User: How does this minibinder sit on its target, the PTS lactose/cellobiose transporter subunit IIA from Erysipelotrichales?

Target: MEQSEAVCFQMIASIGEATACYMEALETAKNGDFVKAGLLIQQGEQNALSCHREHATLLSAMANHEKIEISLLLMHAEDQMMNGEMIKLMVKELIEVYQTIKA

Starting binder: MTPRERAYRALRRIRAGRRAVRRVARGLTPRRAVALHLVFFMVASRILLAIMAENPDDSDVQAEAARVWLDVSDDYWEASRRDQ

Co-folded model of the target and the binder:
Amino acid sequence: MEQSEAVCFQMIASIGEATACYMEALETAKNGDFVKAGLLIQQGEQNALSCHREHATLLSAMANHEKIEISLLLMHAEDQMMNGEMIKLMVKELIEVYQTIKA
Amino acid sequence: MTPRERAYRALRRIRAGRRAVRRVARGLTPRRAVALHLVFFMVASRILLAIMAENPDDSDVQAEAARVWLDVSDDYWEASRRDQ
Repeated sequence: MEQSEAVCFQMIASIGEATACYMEALETAKNGDFVKAGLLIQQGEQNALSCHREHATLLSAMANHEKIEISLLLMHAEDQMMNGEMIKLMVKELIEVYQTIKA
Repeated sequence: MTPRERAYRALRRIRAGRRAVRRVARGLTPRRAVALHLVFFMVASRILLAIMAENPDDSDVQAEAARVWLDVSDDYWEASRRDQ
């Protein structure tokens, strides 16, 4: 429980940082700086990858027959990861809209 | 049907869905492929959680569900990298 709980909190922290990067990227694009917006998306993607690696560590342990409890915290952490990925998709689409409008 | 039997049937269905998603995604743009893989990952994850919750002391079901989960997760992240 301790190890899985710590991983879940790390996932939540990583995806929270990714989401913040995505939202800053959108604001940056609204102000016309598409180069910086792209860099912020890449930065967010690095944080999302960290979240993915933590998630995969838990799944790998379970695949090797380690007992990991299915908990509300794990469900919440995974929901946050999925939400962050959805936000990324929408932000990338919205940035393309601003690119078109300001072209 | 036992919880174990239900679990393996569900896992076979998720694997079949995964194969179908991979096939359809090859014909899509990178952005659309990411969206399809993400939706499948979201749906599969909840089904896998349910399978594991119904079989809490079945180590084989737990491990097999986790392996399927890893495969679905990896598909999404591979698609995500191609859209970068």

Reply: Its second and third helices lie against a largely helical surface. Binder Leu38, Phe41 and Met42 cover the patch around target Met81, Met82 and Met86, while binder Leu49 and Met52 meet target Ile70. The third helix runs past target His65, Leu59 and His52. Salt bridges join binder Arg31 to target Glu93 and Glu96, and binder Arg46 to target Asp79.

All structures and outcomes here are computed predictions, untested by experiment. Each round makes substitutions in the binder and is compared with the parent, the best design so far.

User: What does Ala63→Leu + Trp69→Phe do?

Reply: Binder Ala63 touches target Ala63 and His65; Trp69 lies on target His55 and Leu59 and hydrogen-bonds to Glu78. The pair comes out behind in the prediction. Leucine loses the His65 contact, and phenylalanine keeps the packing but lacks the hydrogen-bonding NH. Either could be responsible.

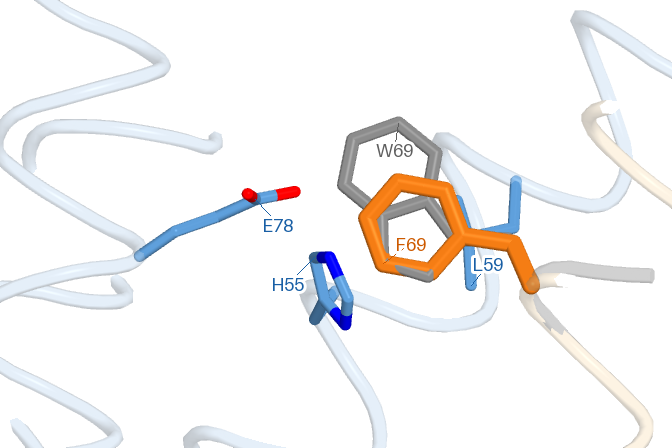
Trp69→Phe beside target His55, Leu59 and Glu78, with the old side chain gray, the new one orange and target residues blue. Here and below, any dashes link polar atoms that lie close in one sampled model; the text counts only contacts that most of the models share.

User: And Ala35→Asn + Asp74→Gly?

Reply: Ala35, in the second helix, only grazes target Leu89, as Asp74 in the third does target His52. The modelled interface deteriorates. Asparagine still just brushes Leu89, and glycine makes no lasting contact. Both residues are poor helix formers, which may matter more than their contacts.

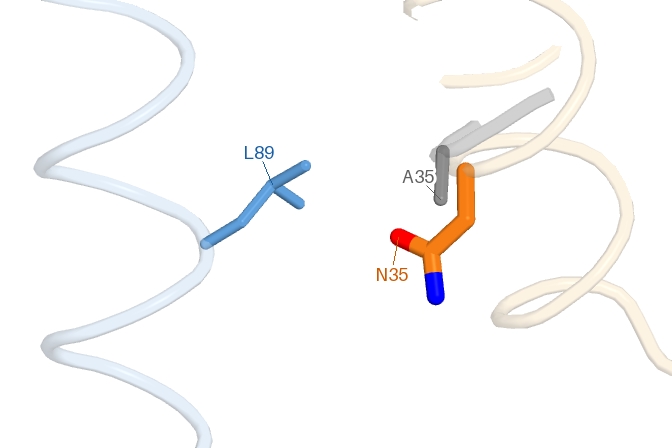
Ala35→Asn near target Leu89.

User: What about Trp77→Asp?

Reply: This third-helix tryptophan rests on target Ala48, His52 and Glu85, with a hydrogen bond to His52. The substitution is expected to reduce affinity. Aspartate scarcely reaches His52, so it probably covers too little surface while bringing negative charge near Glu85.

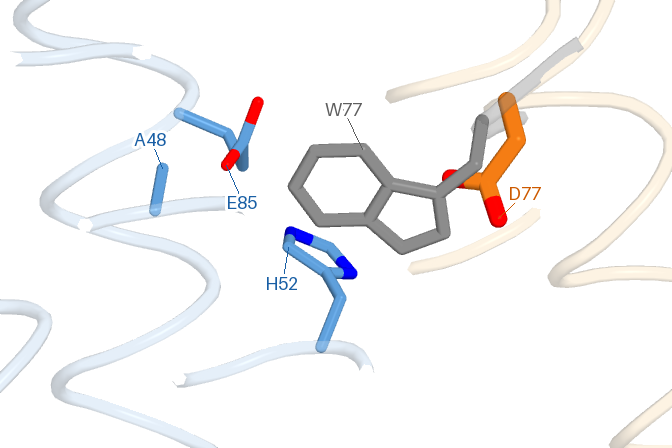
Trp77→Asp with target Ala48, His52 and Glu85.

User: And Trp77→Arg?

Reply: Replacing the same ring, with the same contacts, leaves the prediction about level, so the parent stays. Arginine lies against target His52, which binder Tyr76 now touches too. Unlike aspartate, it seems able to supply enough packing.

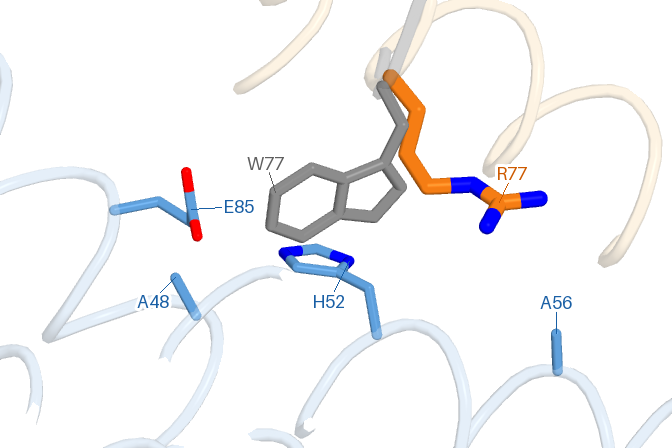
Trp77→Arg with target Ala48, His52, Ala56 and Glu85.

User: How does Asp60→Asn + Ala66→Phe fare?

Reply: Asp60 skims target His65, and Ala66 nestles against target Met62 and Ala63. This is a predicted loss. Asparagine has no stable partner, and phenylalanine lies on target Leu59, Ser60 and Ala63. Binder Phe41 and Leu49 both lose contacts, suggesting that the ring shifts the helices, though its effect is not isolated.

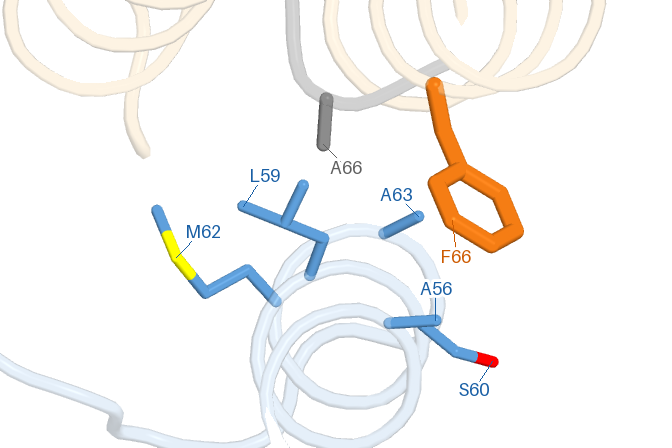
Ala66→Phe among target Ala56, Leu59, Ser60, Met62 and Ala63.

User: What happens with Met52→Ile?

Reply: Binder Met52, late in the second helix, contacts target Met62 and Ile70. The variant comes out far ahead in the prediction and becomes the parent. Isoleucine keeps both partners, while binder Ala53 gains target Ile70 and binder Ala66 gains target Leu59, although some contacts elsewhere go. A stiffer, branched side chain may seat this hydrophobic region better.

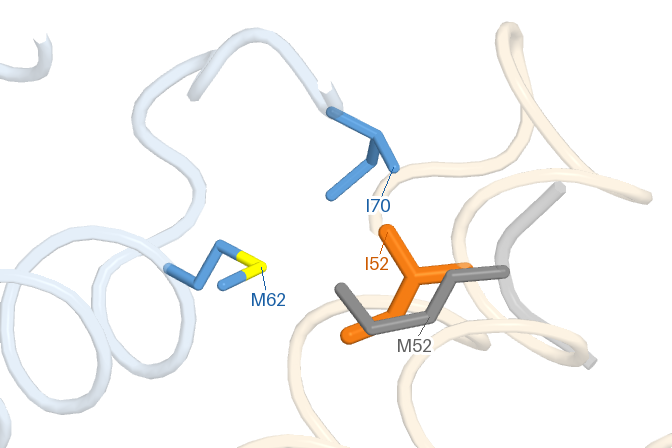
Met52→Ile against target Met62 and Ile70.

User: And Leu49→Tyr, one turn away?

Reply: Leu49 sits on target Ile70 and Met75. The modelled interface is about as good as before, and the parent is retained. Tyrosine keeps both partners, with gains and losses elsewhere, so a ring appears to fit without adding anything.

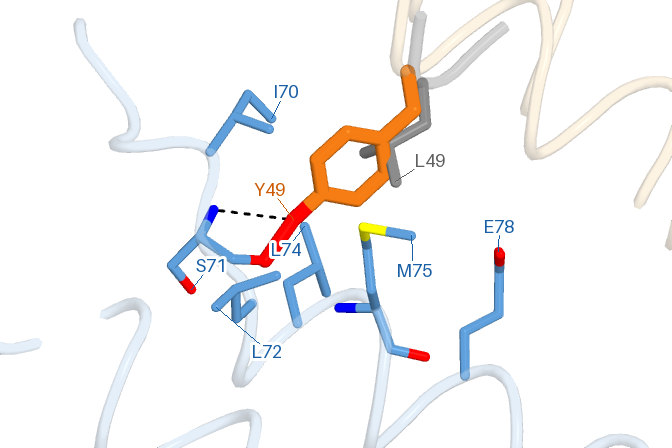
Leu49→Tyr with target Ile70, Met75, Glu78 and their neighbours.

User: What of Tyr8→Phe + Trp77→Ile?

Reply: Tyr8, in the first helix, has no persistent target contact; Trp77 still spans target Ala48, His52 and Glu85. The pair is superior by the score, and both substitutions carry forward. Phe8 stays off the interface and Ile77 touches only His52. The contacts do not explain the gain, and neither substitution can take sole credit.

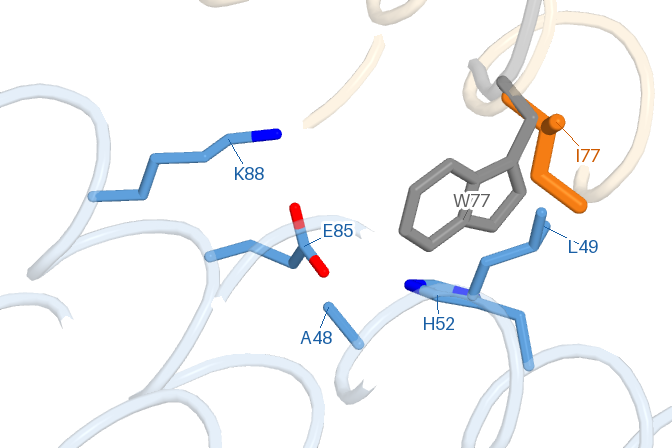
Trp77→Ile with target Ala48, Leu49, His52, Glu85 and Lys88.

User: How about Ser59→Tyr + Trp69→Leu?

Reply: Binder Ser59 hydrogen-bonds to target His65, and Trp69 packs against target His55, Leu59 and Glu78. The prediction hardly moves, so neither is kept. Tyrosine meets target Lys67 instead, and leucine retains only Leu59. New contacts may compensate, including binder Phe41 with target His55 and binder Ser45 with target Glu78.

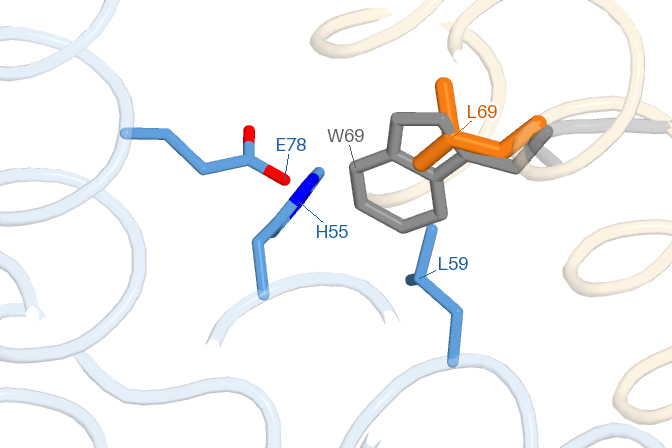
Trp69→Leu with target His55, Leu59 and Glu78.

User: What does Arg31→Lys + Ser80→Asp do?

Reply: Arg31 bridges to target Glu93 and Glu96 beside Lys92, while Ser80 hydrogen-bonds to target Lys88. Together the substitutions are expected to reduce affinity. Lysine preserves both salt bridges. Aspartate forms one with Lys88 but sits near target Glu45 and Glu85, and binder Asp83 loses its bonds to target Lys92. Repulsion may outweigh the new bridge, though the lysine could contribute.

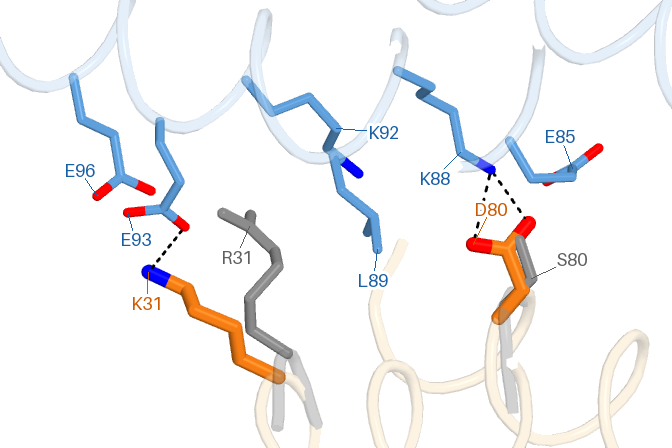
Arg31→Lys + Ser80→Asp with target Glu85, Lys88, Leu89, Lys92, Glu93 and Glu96.

User: And Ala63→Gln?

Reply: The binder's alanine fits against target Ala63 and His65. Glutamine is inferior by the score. It hydrogen-bonds to His65 and the backbone of target Ala63, but binder Ser59 loses its bonds to His65 and binder Ala66 leaves target Leu59. The longer side chain apparently displaces its neighbours.

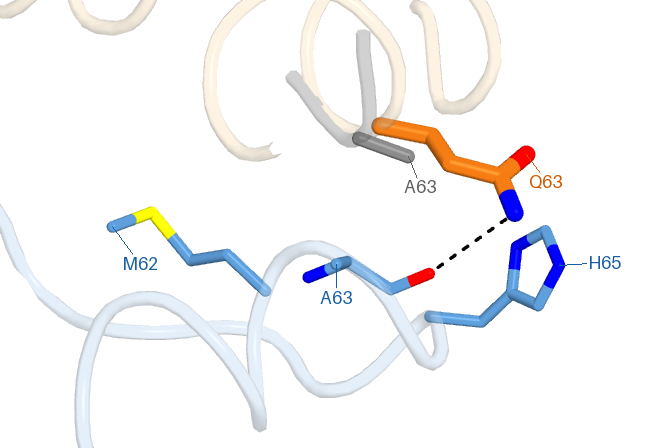
Ala63→Gln with target Met62, Ala63 and His65.

User: What about Ala63→Arg?

Reply: In place of that alanine on target Ala63 and His65, arginine comes out behind in the prediction. It bonds to His65, yet binder Ser59 and Ala66 lose the same contacts as with glutamine. Length is the likely shared problem.

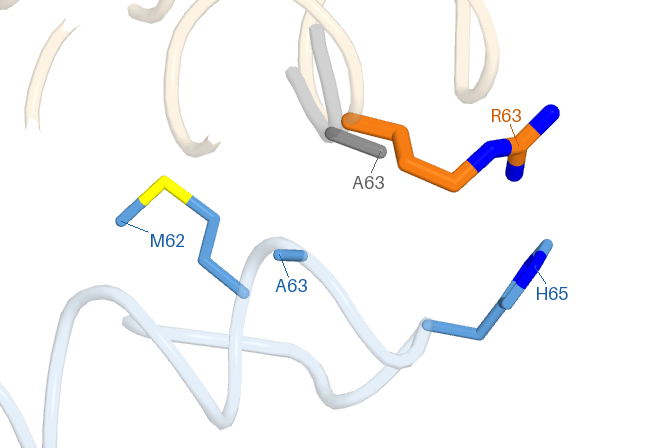
Ala63→Arg with target Met62, Ala63 and His65.

User: What does Trp69→Leu do alone?

Reply: The tryptophan covers target His55, Leu59 and Glu78. There is no clear predicted gain or loss, and the parent stands. Leucine holds only Leu59, while binder Phe41 again picks up His55 and binder Ser45 bonds to Glu78. Neighbours seem able to cover for the ring.

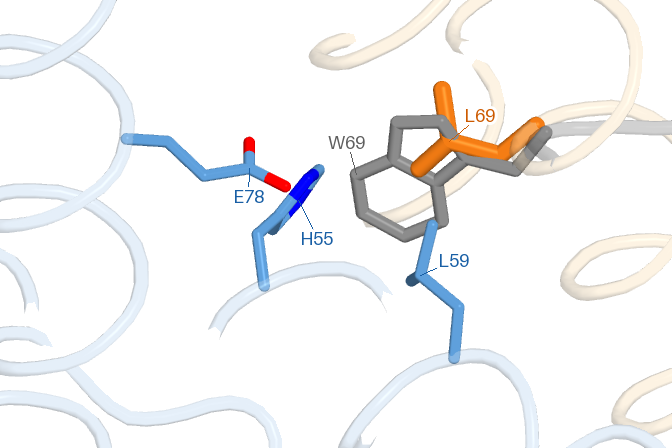
Trp69→Leu on its own, beside target His55, Leu59 and Glu78.

User: And Pro56→Val + Ala63→Thr?

Reply: Pro56, in the loop before the third helix, makes a backbone hydrogen bond with target Lys67; binder Ala63 touches target Ala63 and His65. The pair ties with the parent by the score and is not adopted. Both positions keep their contacts, and binder Ser59 loses only its backbone bond to His65. Threonine may be compact enough to be tolerated.

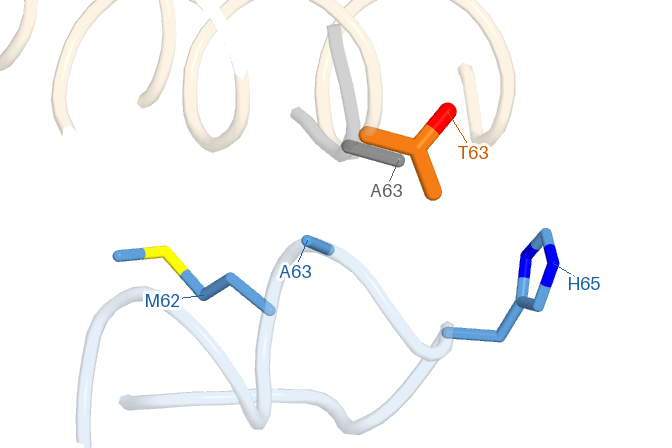
Ala63→Thr with target Met62, Ala63 and His65.

User: How does Met42→Phe + Ser80→Trp turn out?

Reply: Met42 leans on target Met82, and Ser80 bonds to target Lys88. The modelled interface deteriorates. Phenylalanine keeps Met82, while tryptophan trades Lys88 for target Glu45, Ala48 and Leu49. Binder Asp83 again loses target Lys92, so replacing Ser80 may unsettle the helix end, although neither round tests that alone.

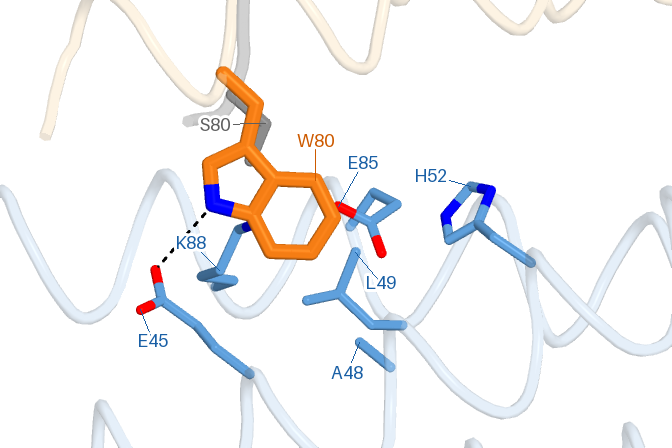
Ser80→Trp with target Glu45, Ala48, Leu49, His52, Glu85 and Lys88.

User: What about Leu38→Ser?

Reply: Leu38, in the second helix, presses against target Glu85 and Met86. The result is a large predicted loss. Serine makes only glancing contact with Met86, probably leaving a gap and a poorly satisfied hydroxyl where leucine buried greasy surface.

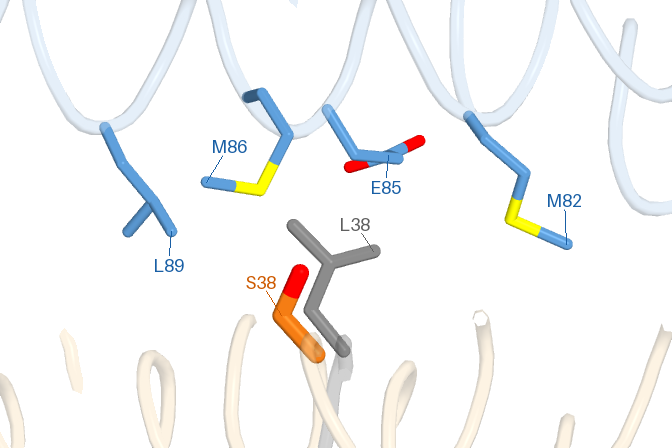
Leu38→Ser with target Met82, Glu85, Met86 and Leu89.

User: And Ala53→Leu + Ser73→Glu?

Reply: Ala53 touches target Ile70, and Ser73, midway along the third helix, hardly reaches target His52. The pair is expected to enhance affinity and becomes the parent. Leucine stays on Ile70, while glutamate packs against and hydrogen-bonds to both target His52 and His55. A long acceptor plausibly suits these histidines, but leucine's added hydrophobic surface may help too.

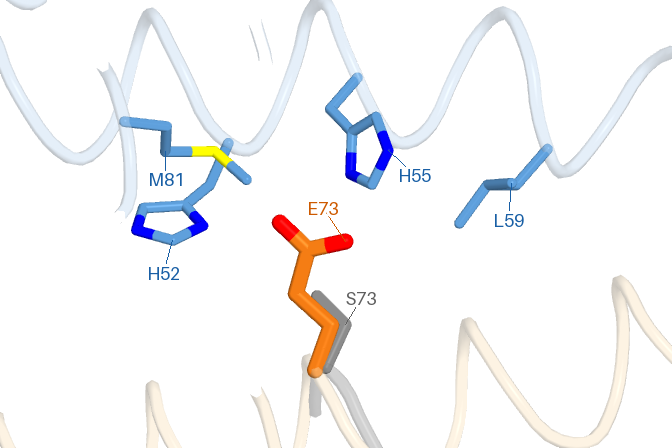
Ser73→Glu with target His52, His55, Leu59 and Met81.

User: What happens with Phe41→Ser + Glu73→His?

Reply: Phe41 lies across target His52, Met81 and Met82, and Glu73 holds target His52 and His55. The variant falls far behind in the prediction. Serine merely brushes Met82, and the new histidine keeps His52 but misses His55. Lost aromatic packing and a lost hydrogen bond could both contribute.

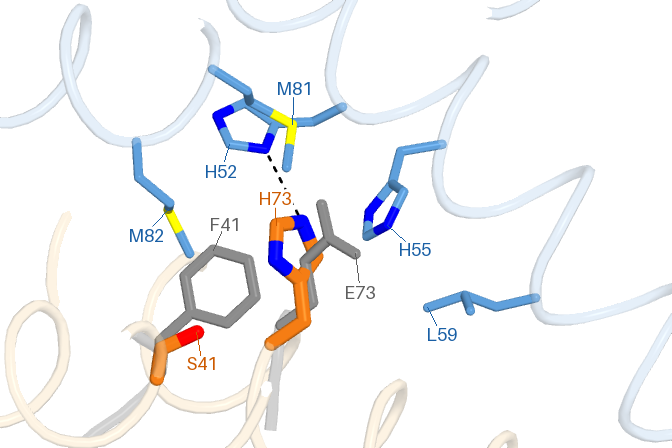
Phe41→Ser + Glu73→His with target His52, His55, Leu59, Met81 and Met82.

User: And Ile52→Leu + Ile77→Lys?

Reply: Binder Ile52 contacts target Met62 and Ile70, and binder Ile77 contacts target His52. The pair is inferior by the score. Both new residues keep those partners, so the contacts offer no explanation. Isoleucine's shape may matter at position 52, but the lysine could equally be responsible.

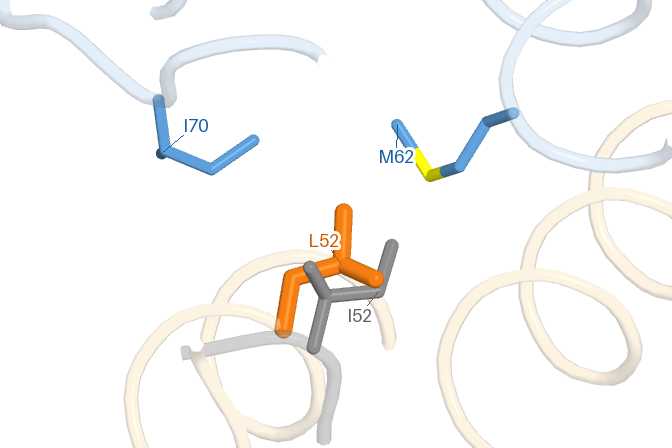
Ile52→Leu against target Met62 and Ile70.

User: Which design is best overall?

Reply: The one carrying Tyr8→Phe + Met52→Ile + Ala53→Leu + Ser73→Glu + Trp77→Ile. It comes out far ahead of the start in the prediction, with a confidently modelled interface.

Final binder: MTPRERAFRALRRIRAGRRAVRRVARGLTPRRAVALHLVFFMVASRILLAIILENPDDSDVQAEAARVWLDVEDDYIEASRRDQ

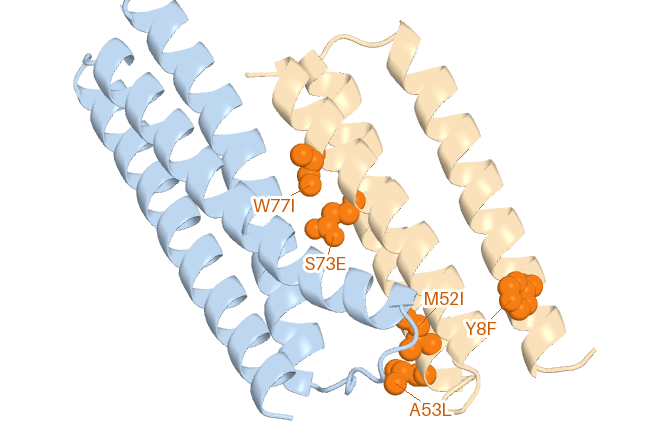
The final complex, with the target pale blue, the binder pale orange and side chains that differ from the start as orange spheres.

User: So what does this target want from a binder?

Reply: The predictions favor hydrophobic coverage of two patches. Around target Met81, Met82 and Met86, keep binder Leu38 and, on evidence from a paired substitution, Phe41. At target Met62 and Ile70, isoleucine at binder position 52 gives the largest isolated predicted gain, with Leu53 fitting alongside.

Among polar contacts, they favor binder Glu73 facing target His52 and His55, though it arrives together with Leu53. The best design also keeps binder Arg31 and Arg46 against target carboxylates, and binder Ser80 against target Lys88. Binder positions 49, 69 and 77 are more forgiving, accepting tyrosine, leucine and arginine respectively with little predicted change.

The predictions favor small side chains at binder position 63 and, less certainly, 66. They argue against aspartate at 77, serine in the methionine patch and, tentatively, acid or bulk at 80. A new hydrogen bond appears to be of little use when it costs neighbouring residues theirs.